Side-chain changes in a minibinder against a Brevundimonas MmcQ/YjbR family protein

The surface covered by the binder was a short helical stretch of the target and the loop that follows it, where a methionine and a valine lie among mostly acidic residues and an arginine. The target was an MmcQ/YjbR family DNA-binding protein from Brevundimonas, possibly a single domain of it, and the binder was an 80-residue helical miniprotein. All structures and all changes in binding described here were computed, and none was measured.

Target sequence: MTKDEVDALIMALPGAEHSTAYGQPCWRIAGKFLTRLRAEDDSLALDVGSIERRDMLVEVDPEVFHITDHYRPYAYALIRIERVDPDWLKAELASRWRKVALAKLRKAHPEMAEAG

Starting binder sequence: MEGKSLKELIEAFEELQARAGDDEMMREVKALLRGRFEQILAEGERRGRSEEEVRKKLRRKYRVFQRLVKRHEEEQRRKQ

Computed backbone of the complex, before any changes:
Amino acid sequence: MTKDEVDALIMALPGAEHSTAYGQPCWRIAGKFLTRLRAEDDSLALDVGSIERRDMLVEVDPEVFHITDHYRPYAYALIRIERVDPDWLKAELASRWRKVALAKLRKAHPEMAEAG
Amino acid sequence: MEGKSLKELIEAFEELQARAGDDEMMREVKALLRGRFEQILAEGERRGRSEEEVRKKLRRKYRVFQRLVKRHEEEQRRKQ
Repeated sequence: MTKDEVDALIMALPGAEHSTAYGQPCWRIAGKFLTRLRAEDDSLALDVGSIERRDMLVEVDPEVFHITDHYRPYAYALIRIERVDPDWLKAELASRWRKVALAKLRKAHPEMAEAG
Repeated sequence: MEGKSLKELIEAFEELQARAGDDEMMREVKALLRGRFEQILAEGERRGRSEEEVRKKLRRKYRVFQRLVKRHEEEQRRKQ
């Protein structure tokens, strides 16, 4: 996927906004951090729920998923946008949205909140 | 696995798919690896790849699948 395609995919989420975190560009969901694109390797830094799942993803598909030592203690995967399956990323972002979005936002978008 | 034909590799993959457990983690492993297996086959046909090149890629993914299944089964036994 290109950077513009990734941006369009994220910005389709309810409450999505361009923002900054520690002076770096990121995306938020109604003020809550969602993800950011790393300039170093064009990878999304995304919470995938558990370190166990992160390790499985890296092992199954190391051309797509990776980490650096900094991320080892966290449930984050680095996802190379040029390699990732768009359908997988769309579903993963929707799943992450359901965990990040506050109850008021989820109630306003029941189809999105229940699609998981 | 090095001596297996393309057909035999596909059969081994399906056998492992059927034998492996069905908890949430294993279902995701199965789905991701099935997708990769199918992608390798489709790209090989579309791009006219040699059978040996396709077999090599499939063997690599099959070994990853075996390793993940074995590790997961060992972890489940320790938790019991």

In the starting model, the binder's second helix laid M25, E28, V29, L32 and L33 along the target's E52, R53, M56 and V60, with salt bridges from binder E28 to target R53 and from binder R36 to target D61. From the binder's third helix, K61 hydrogen-bonded to the backbone of target V60, while V64, R67, L68 and R71 gathered around target E59. Every change was made in the binder, and each trial was compared with the reference, meaning the leading design at that point.

Trial 1. With E28->K, computed binding went down sharply. The binder's glutamate had lain against target R53 and M56 and formed a salt bridge with the arginine, whereas the lysine variant could not be placed reliably on the target. Putting a positive charge where an acid had paired with R53 was a likely cause.

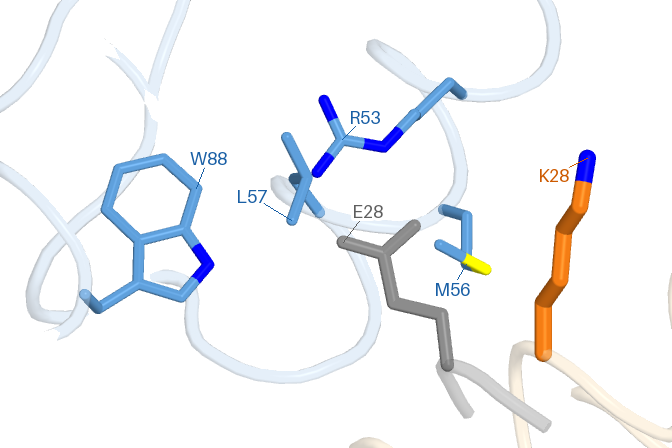
E28->K is shown near target R53, M56, L57 and W88, with the old side chain in gray, the new one in orange and target residues in blue. Each close-up shows one of several predicted models, with close polar atoms joined by dashes; a bond that most other predictions lack is treated as absent in the text.

Trial 2. R36->E came out level with the reference in the prediction and was not kept. A salt bridge to target D61 gave way to two acids lying close together, which would ordinarily be unfavorable. The contacts did not explain this tolerance, although they suggested that the arginine's bridge had contributed little.

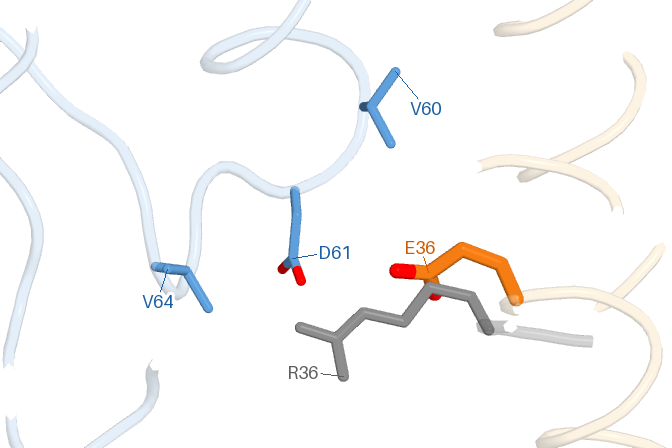
R36->E is shown beside the target's V60, D61 and V64.

Trial 3. V64->G/R67->Y lowered computed binding. The valine had rested against target E59 and the arginine had formed a salt bridge with it, but their replacements hardly reached it. Binder R71 also switched its bridge from E59 to target D55, and binder H72 met target E52. Weaker engagement of E59 may have been the cost, though neither change could be singled out.

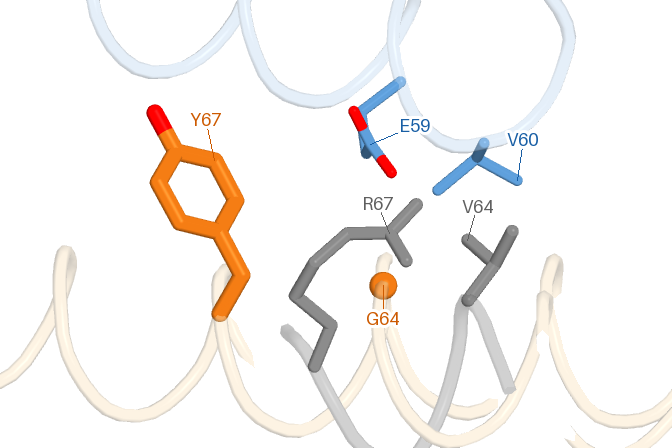
V64->G/R67->Y is shown with target E59 and V60.

Trial 4. The pair E28->Y/R36->H came out far behind in the prediction. Both changes removed a partner in a salt bridge, to target R53 and D61 respectively, and no dependable bound arrangement emerged. The earlier trials made position 28 the stronger suspect, without excluding a cost from the histidine.

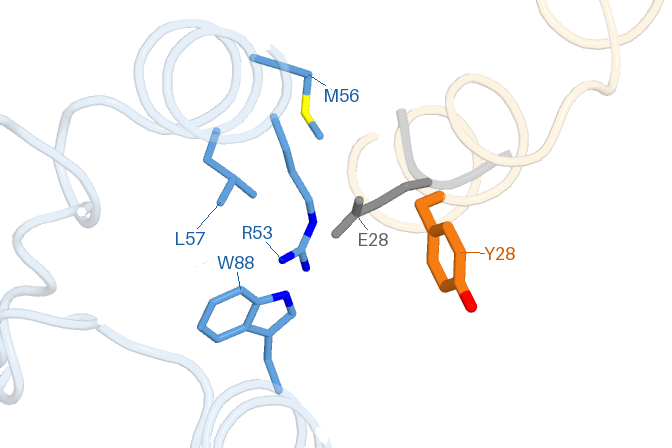
E28->Y is shown near target R53, M56, L57 and W88, with the variant laid onto the earlier design's pose.

Trial 5. M25->F raised computed binding and became the reference. On the binder's second helix, methionine had touched target E52, R53 and M56. Phenylalanine kept E52 and M56 but left R53, and binder V64 gained contact with target V60. A rigid, flat ring may have covered the target's methionine and the aliphatic part of E52 better than a flexible chain did.

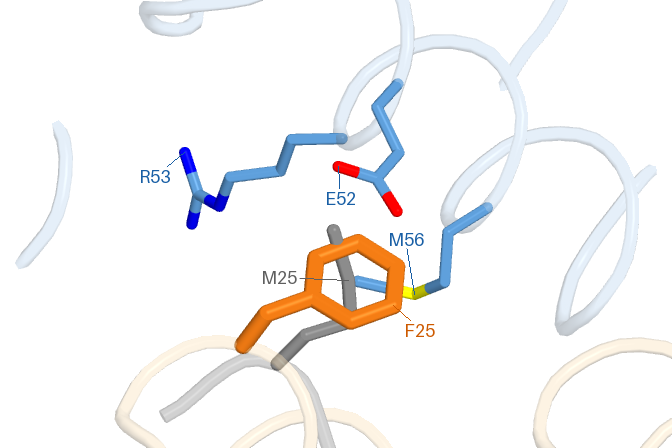
M25->F is shown against target E52, R53 and M56.

Trial 6. Computed binding was essentially unchanged by G3->N, and the glycine stayed. This position lay in a loop near the binder's amino terminus, where neither residue made lasting contact with the target.

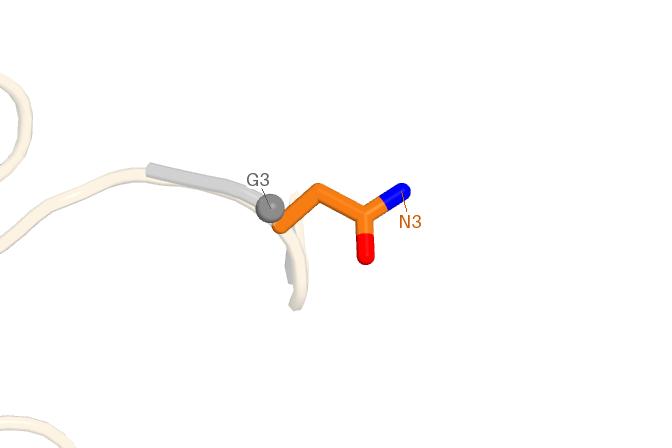
G3->N is shown with no target residue close enough to be drawn.

Trial 7. R71->L came out behind in the prediction. The arginine had reached from the binder's third helix to form a salt bridge with target E59, whereas leucine, shorter and uncharged, found no regular partner. This acidic part of the target appeared to reward a long, basic side chain.

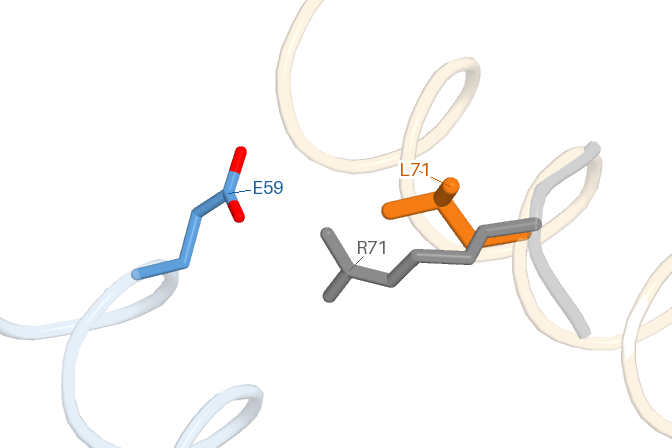
R71->L is shown near target E59.

Trial 8. Under R71->K/H72->N, computed binding fell steeply. In the reference, binder R71 bridged to target E59 and binder H72 hydrogen-bonded to target E52, and neither replacement held on to the target. Retaining a positive charge and a polar group was apparently insufficient without the original reach and geometry, but the loss could not be divided between the changes.

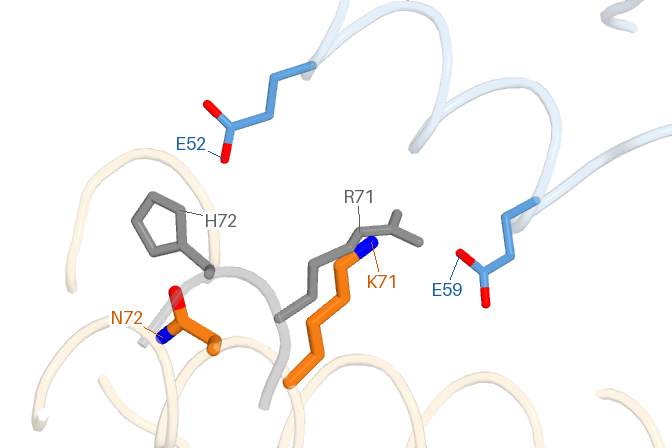
R71->K/H72->N is shown with target E52 and E59.

Trial 9. L32->H/E75->L left computed binding about where it was, and neither change was retained. Histidine at 32 lay against target L57 and V60, where leucine had touched M56. Leucine at 75 settled against target E52, which the glutamate had only grazed, and binder F25 gained contact with target R53. Either both changes mattered little or their effects cancelled.

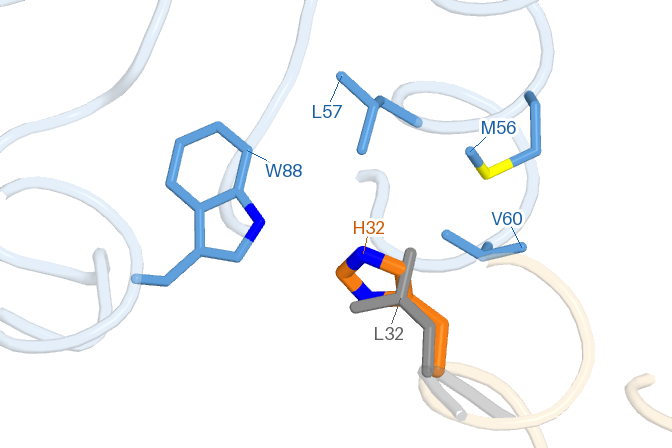
L32->H is shown among target M56, L57, V60 and W88.

Trial 10. L68->R fell far behind the reference in the prediction. The arginine kept the leucine's contact with target M56 and added a salt bridge to target E59, while binder L32 picked up target V60. However, binder H72 lost its hydrogen bond to target E52. That loss, together with a charged group beside the nonpolar M56, may have outweighed the new bridge.

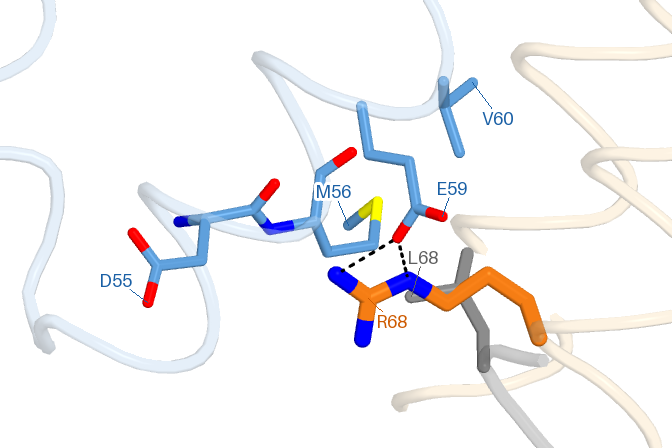
L68->R is shown with target D55, M56, E59 and V60.

Trial 11. Computed binding went up with R36->K, which was carried forward. Lysine preserved the salt bridge to target D61 and also lay closely against that residue. Since even glutamate had matched arginine here, the gain probably reflected how lysine fitted beside the target's loop more than charge alone.

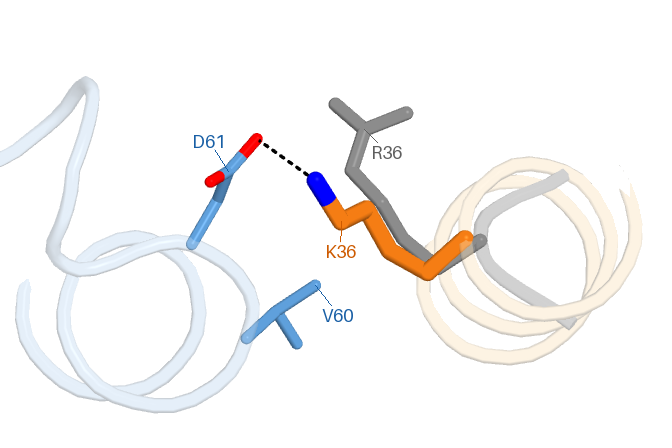
R36->K is shown beside target V60 and D61.

Trial 12. L6->P/V29->L came out ahead in the prediction, and both changes entered the reference. Position 6, in the binder's first helix, stayed clear of the target before and after. Leucine at 29 touched target M56 as valine had, and binder L68 gained contact with target E59. The larger, more helix-favoring leucine may have fitted better against M56, but it was not tested apart from the proline.

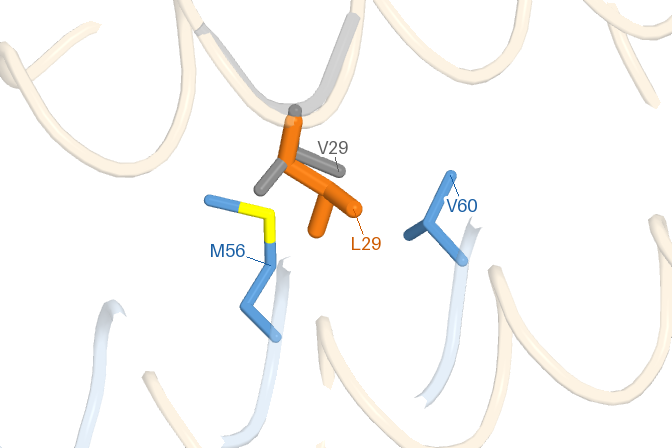
V29->L is shown against target M56 and V60.

Trial 13. R67->S made no appreciable difference to computed binding and was not adopted. Serine gave up the salt bridge to target E59, and binder E28 lost some of its close contact with target R53. The bridge from 67 thus seemed dispensable, perhaps because binder R71 still served E59. This cast suspicion on the glycine in trial 3, although tyrosine at 67 could also have been responsible.

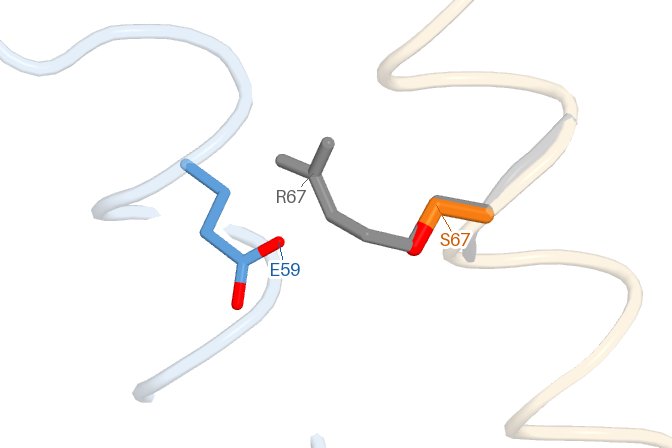
R67->S is shown near target E59.

Trial 14. H72->K brought a large drop in computed binding. Histidine had both rested against target E52 and hydrogen-bonded to it. Lysine formed a salt bridge instead, and binder E75 now lay close to the like-charged E52. The site appeared to prefer the ring's combination of fit and directed bonding to a simple opposite charge.

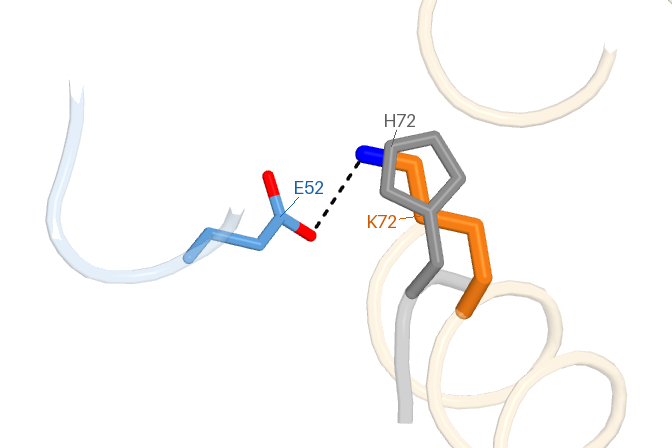
H72->K is shown beside target E52.

Trial 15. In the prediction, E28->A came out far behind. Alanine made only marginal contact with target R53 and M56 and could not form the salt bridge to R53. Because it brought neither bulk nor a repelling charge, the result indicated that the glutamate itself made a substantial contribution.

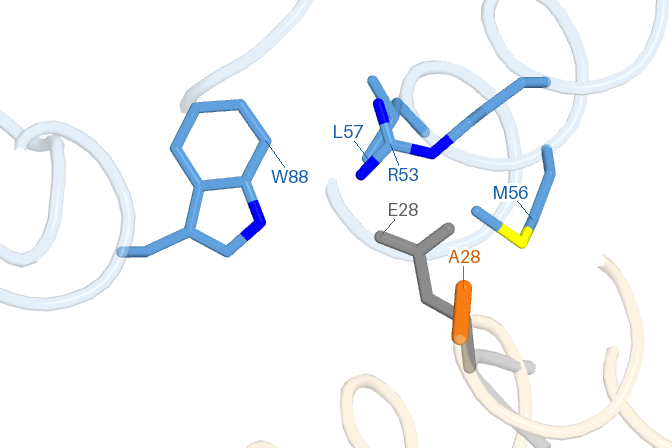
E28->A is shown near target R53, M56, L57 and W88.

Trial 16. Computed binding went down markedly with R71->V/H72->Y. Valine lost the salt bridge to target E59, tyrosine touched target E52 without the histidine's hydrogen bond, and binder L68 came away from target M56. An aromatic ring at 72 was therefore not enough in this combination, though the valine's share of the loss remained unknown.

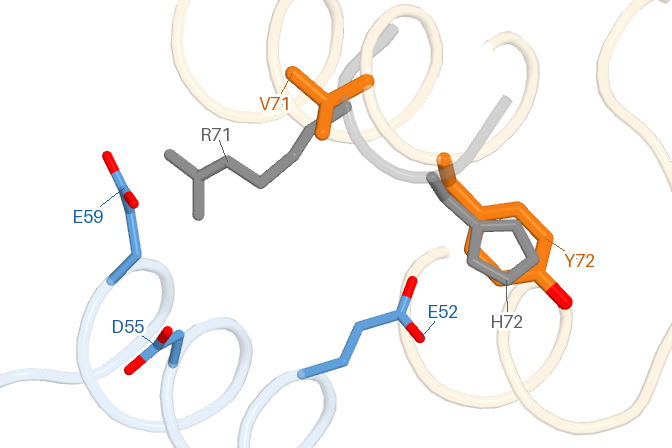
R71->V/H72->Y is shown with target E52, D55 and E59.

Trial 17. K36->R/R71->K trailed the reference in the prediction. Arginine at 36 made the same kinds of contact with target D61 as lysine had, while lysine at 71 bridged to target D55 instead of E59. The first change reversed the favorable one of trial 11, so the decline could not be assigned to the new pairing at 71.

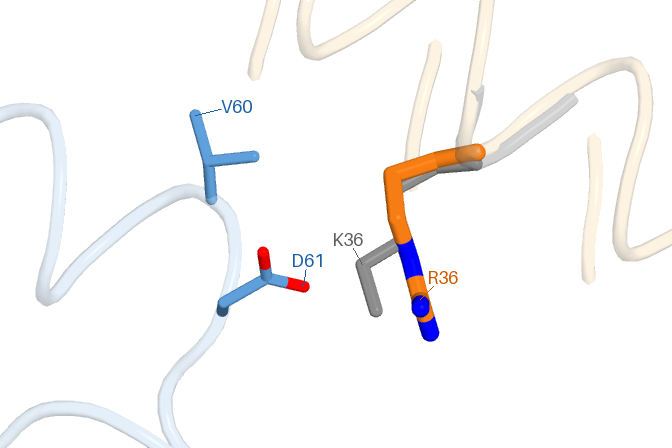
K36->R is shown beside target V60 and D61.

Trial 18. E28->A/K36->L sent computed binding far down. Alanine again scarcely reached target R53 and M56, and leucine lay against target V60 and D61 without the lysine's salt bridge. The alanine alone had already caused a large loss, so little could be concluded about leucine except that it did not rescue the design.

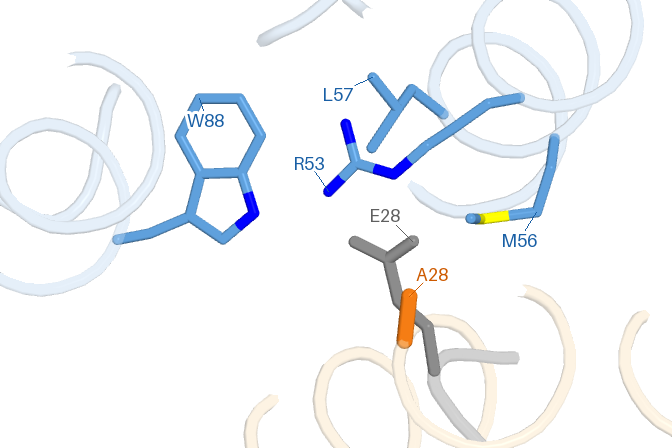
The E28->A change of this pair is shown near target R53, M56, L57 and W88.

Trial 19. E28->P/E75->M came out a long way behind in the prediction. Proline only brushed target R53, lost the salt bridge and the contact with target M56, and may have distorted the binder's second helix. Binder L32 shifted from M56 to target V60, while methionine at 75 made fuller contact with target E52 than glutamate had. The result matched the other replacements of E28, although the methionine's effect was not isolated.

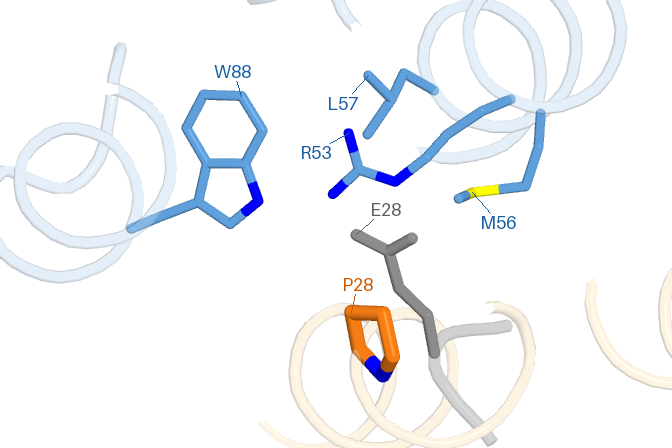
E28->P is shown near target R53, M56, L57 and W88.

The best design overall was the reference established in trial 12, carrying L6->P/M25->F/V29->L/R36->K. It came out far ahead of the starting design in the prediction, and its interface was modelled with confidence.

Final binder sequence: MEGKSPKELIEAFEELQARAGDDEFMRELKALLRGKFEQILAEGERRGRSEEEVRKKLRRKYRVFQRLVKRHEEEQRRKQ

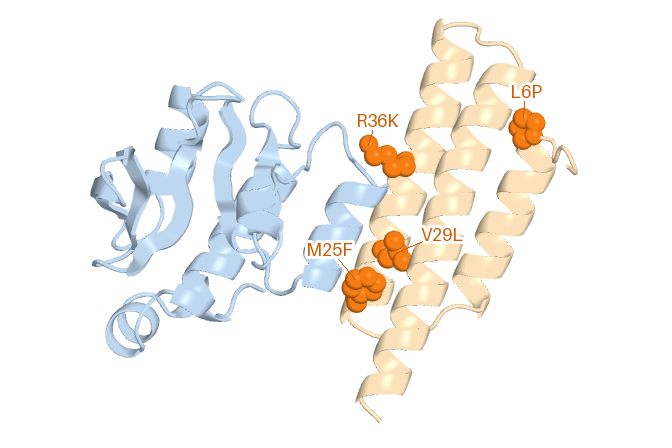
The whole final complex is shown with the target in pale blue, the binder in pale orange and the side chains that differ from the start as orange spheres.

Taken together, the predictions favored a binder that surrounded the target's M56 and V60 with nonpolar side chains and met the neighboring charges with well-fitted polar ones. In the final model, binder F25, L29, L32 and L68 covered M56, while binder L33 and V64 covered V60. Phenylalanine was preferred to methionine at 25, and leucine to arginine at 68. Leucine at 29 was supported only in company with proline at 6.

Among the polar positions, the predictions favored glutamate at binder position 28 for target R53, histidine at 72 for target E52, arginine at 71 for target E59 and lysine at 36 for target D61. Binder K61 hydrogen-bonded to the backbone of target V60 but was never varied. Positions 3 and 67 each tolerated a replacement, as did 32 and 75 when changed together. The predictions argued against removing the acid at 28, replacing the histidine at 72 or shortening the arginine at 71. They also argued against adding positive charge merely because the surface was acidic, since new salt bridges from 68 and 72 both accompanied large losses in computed binding.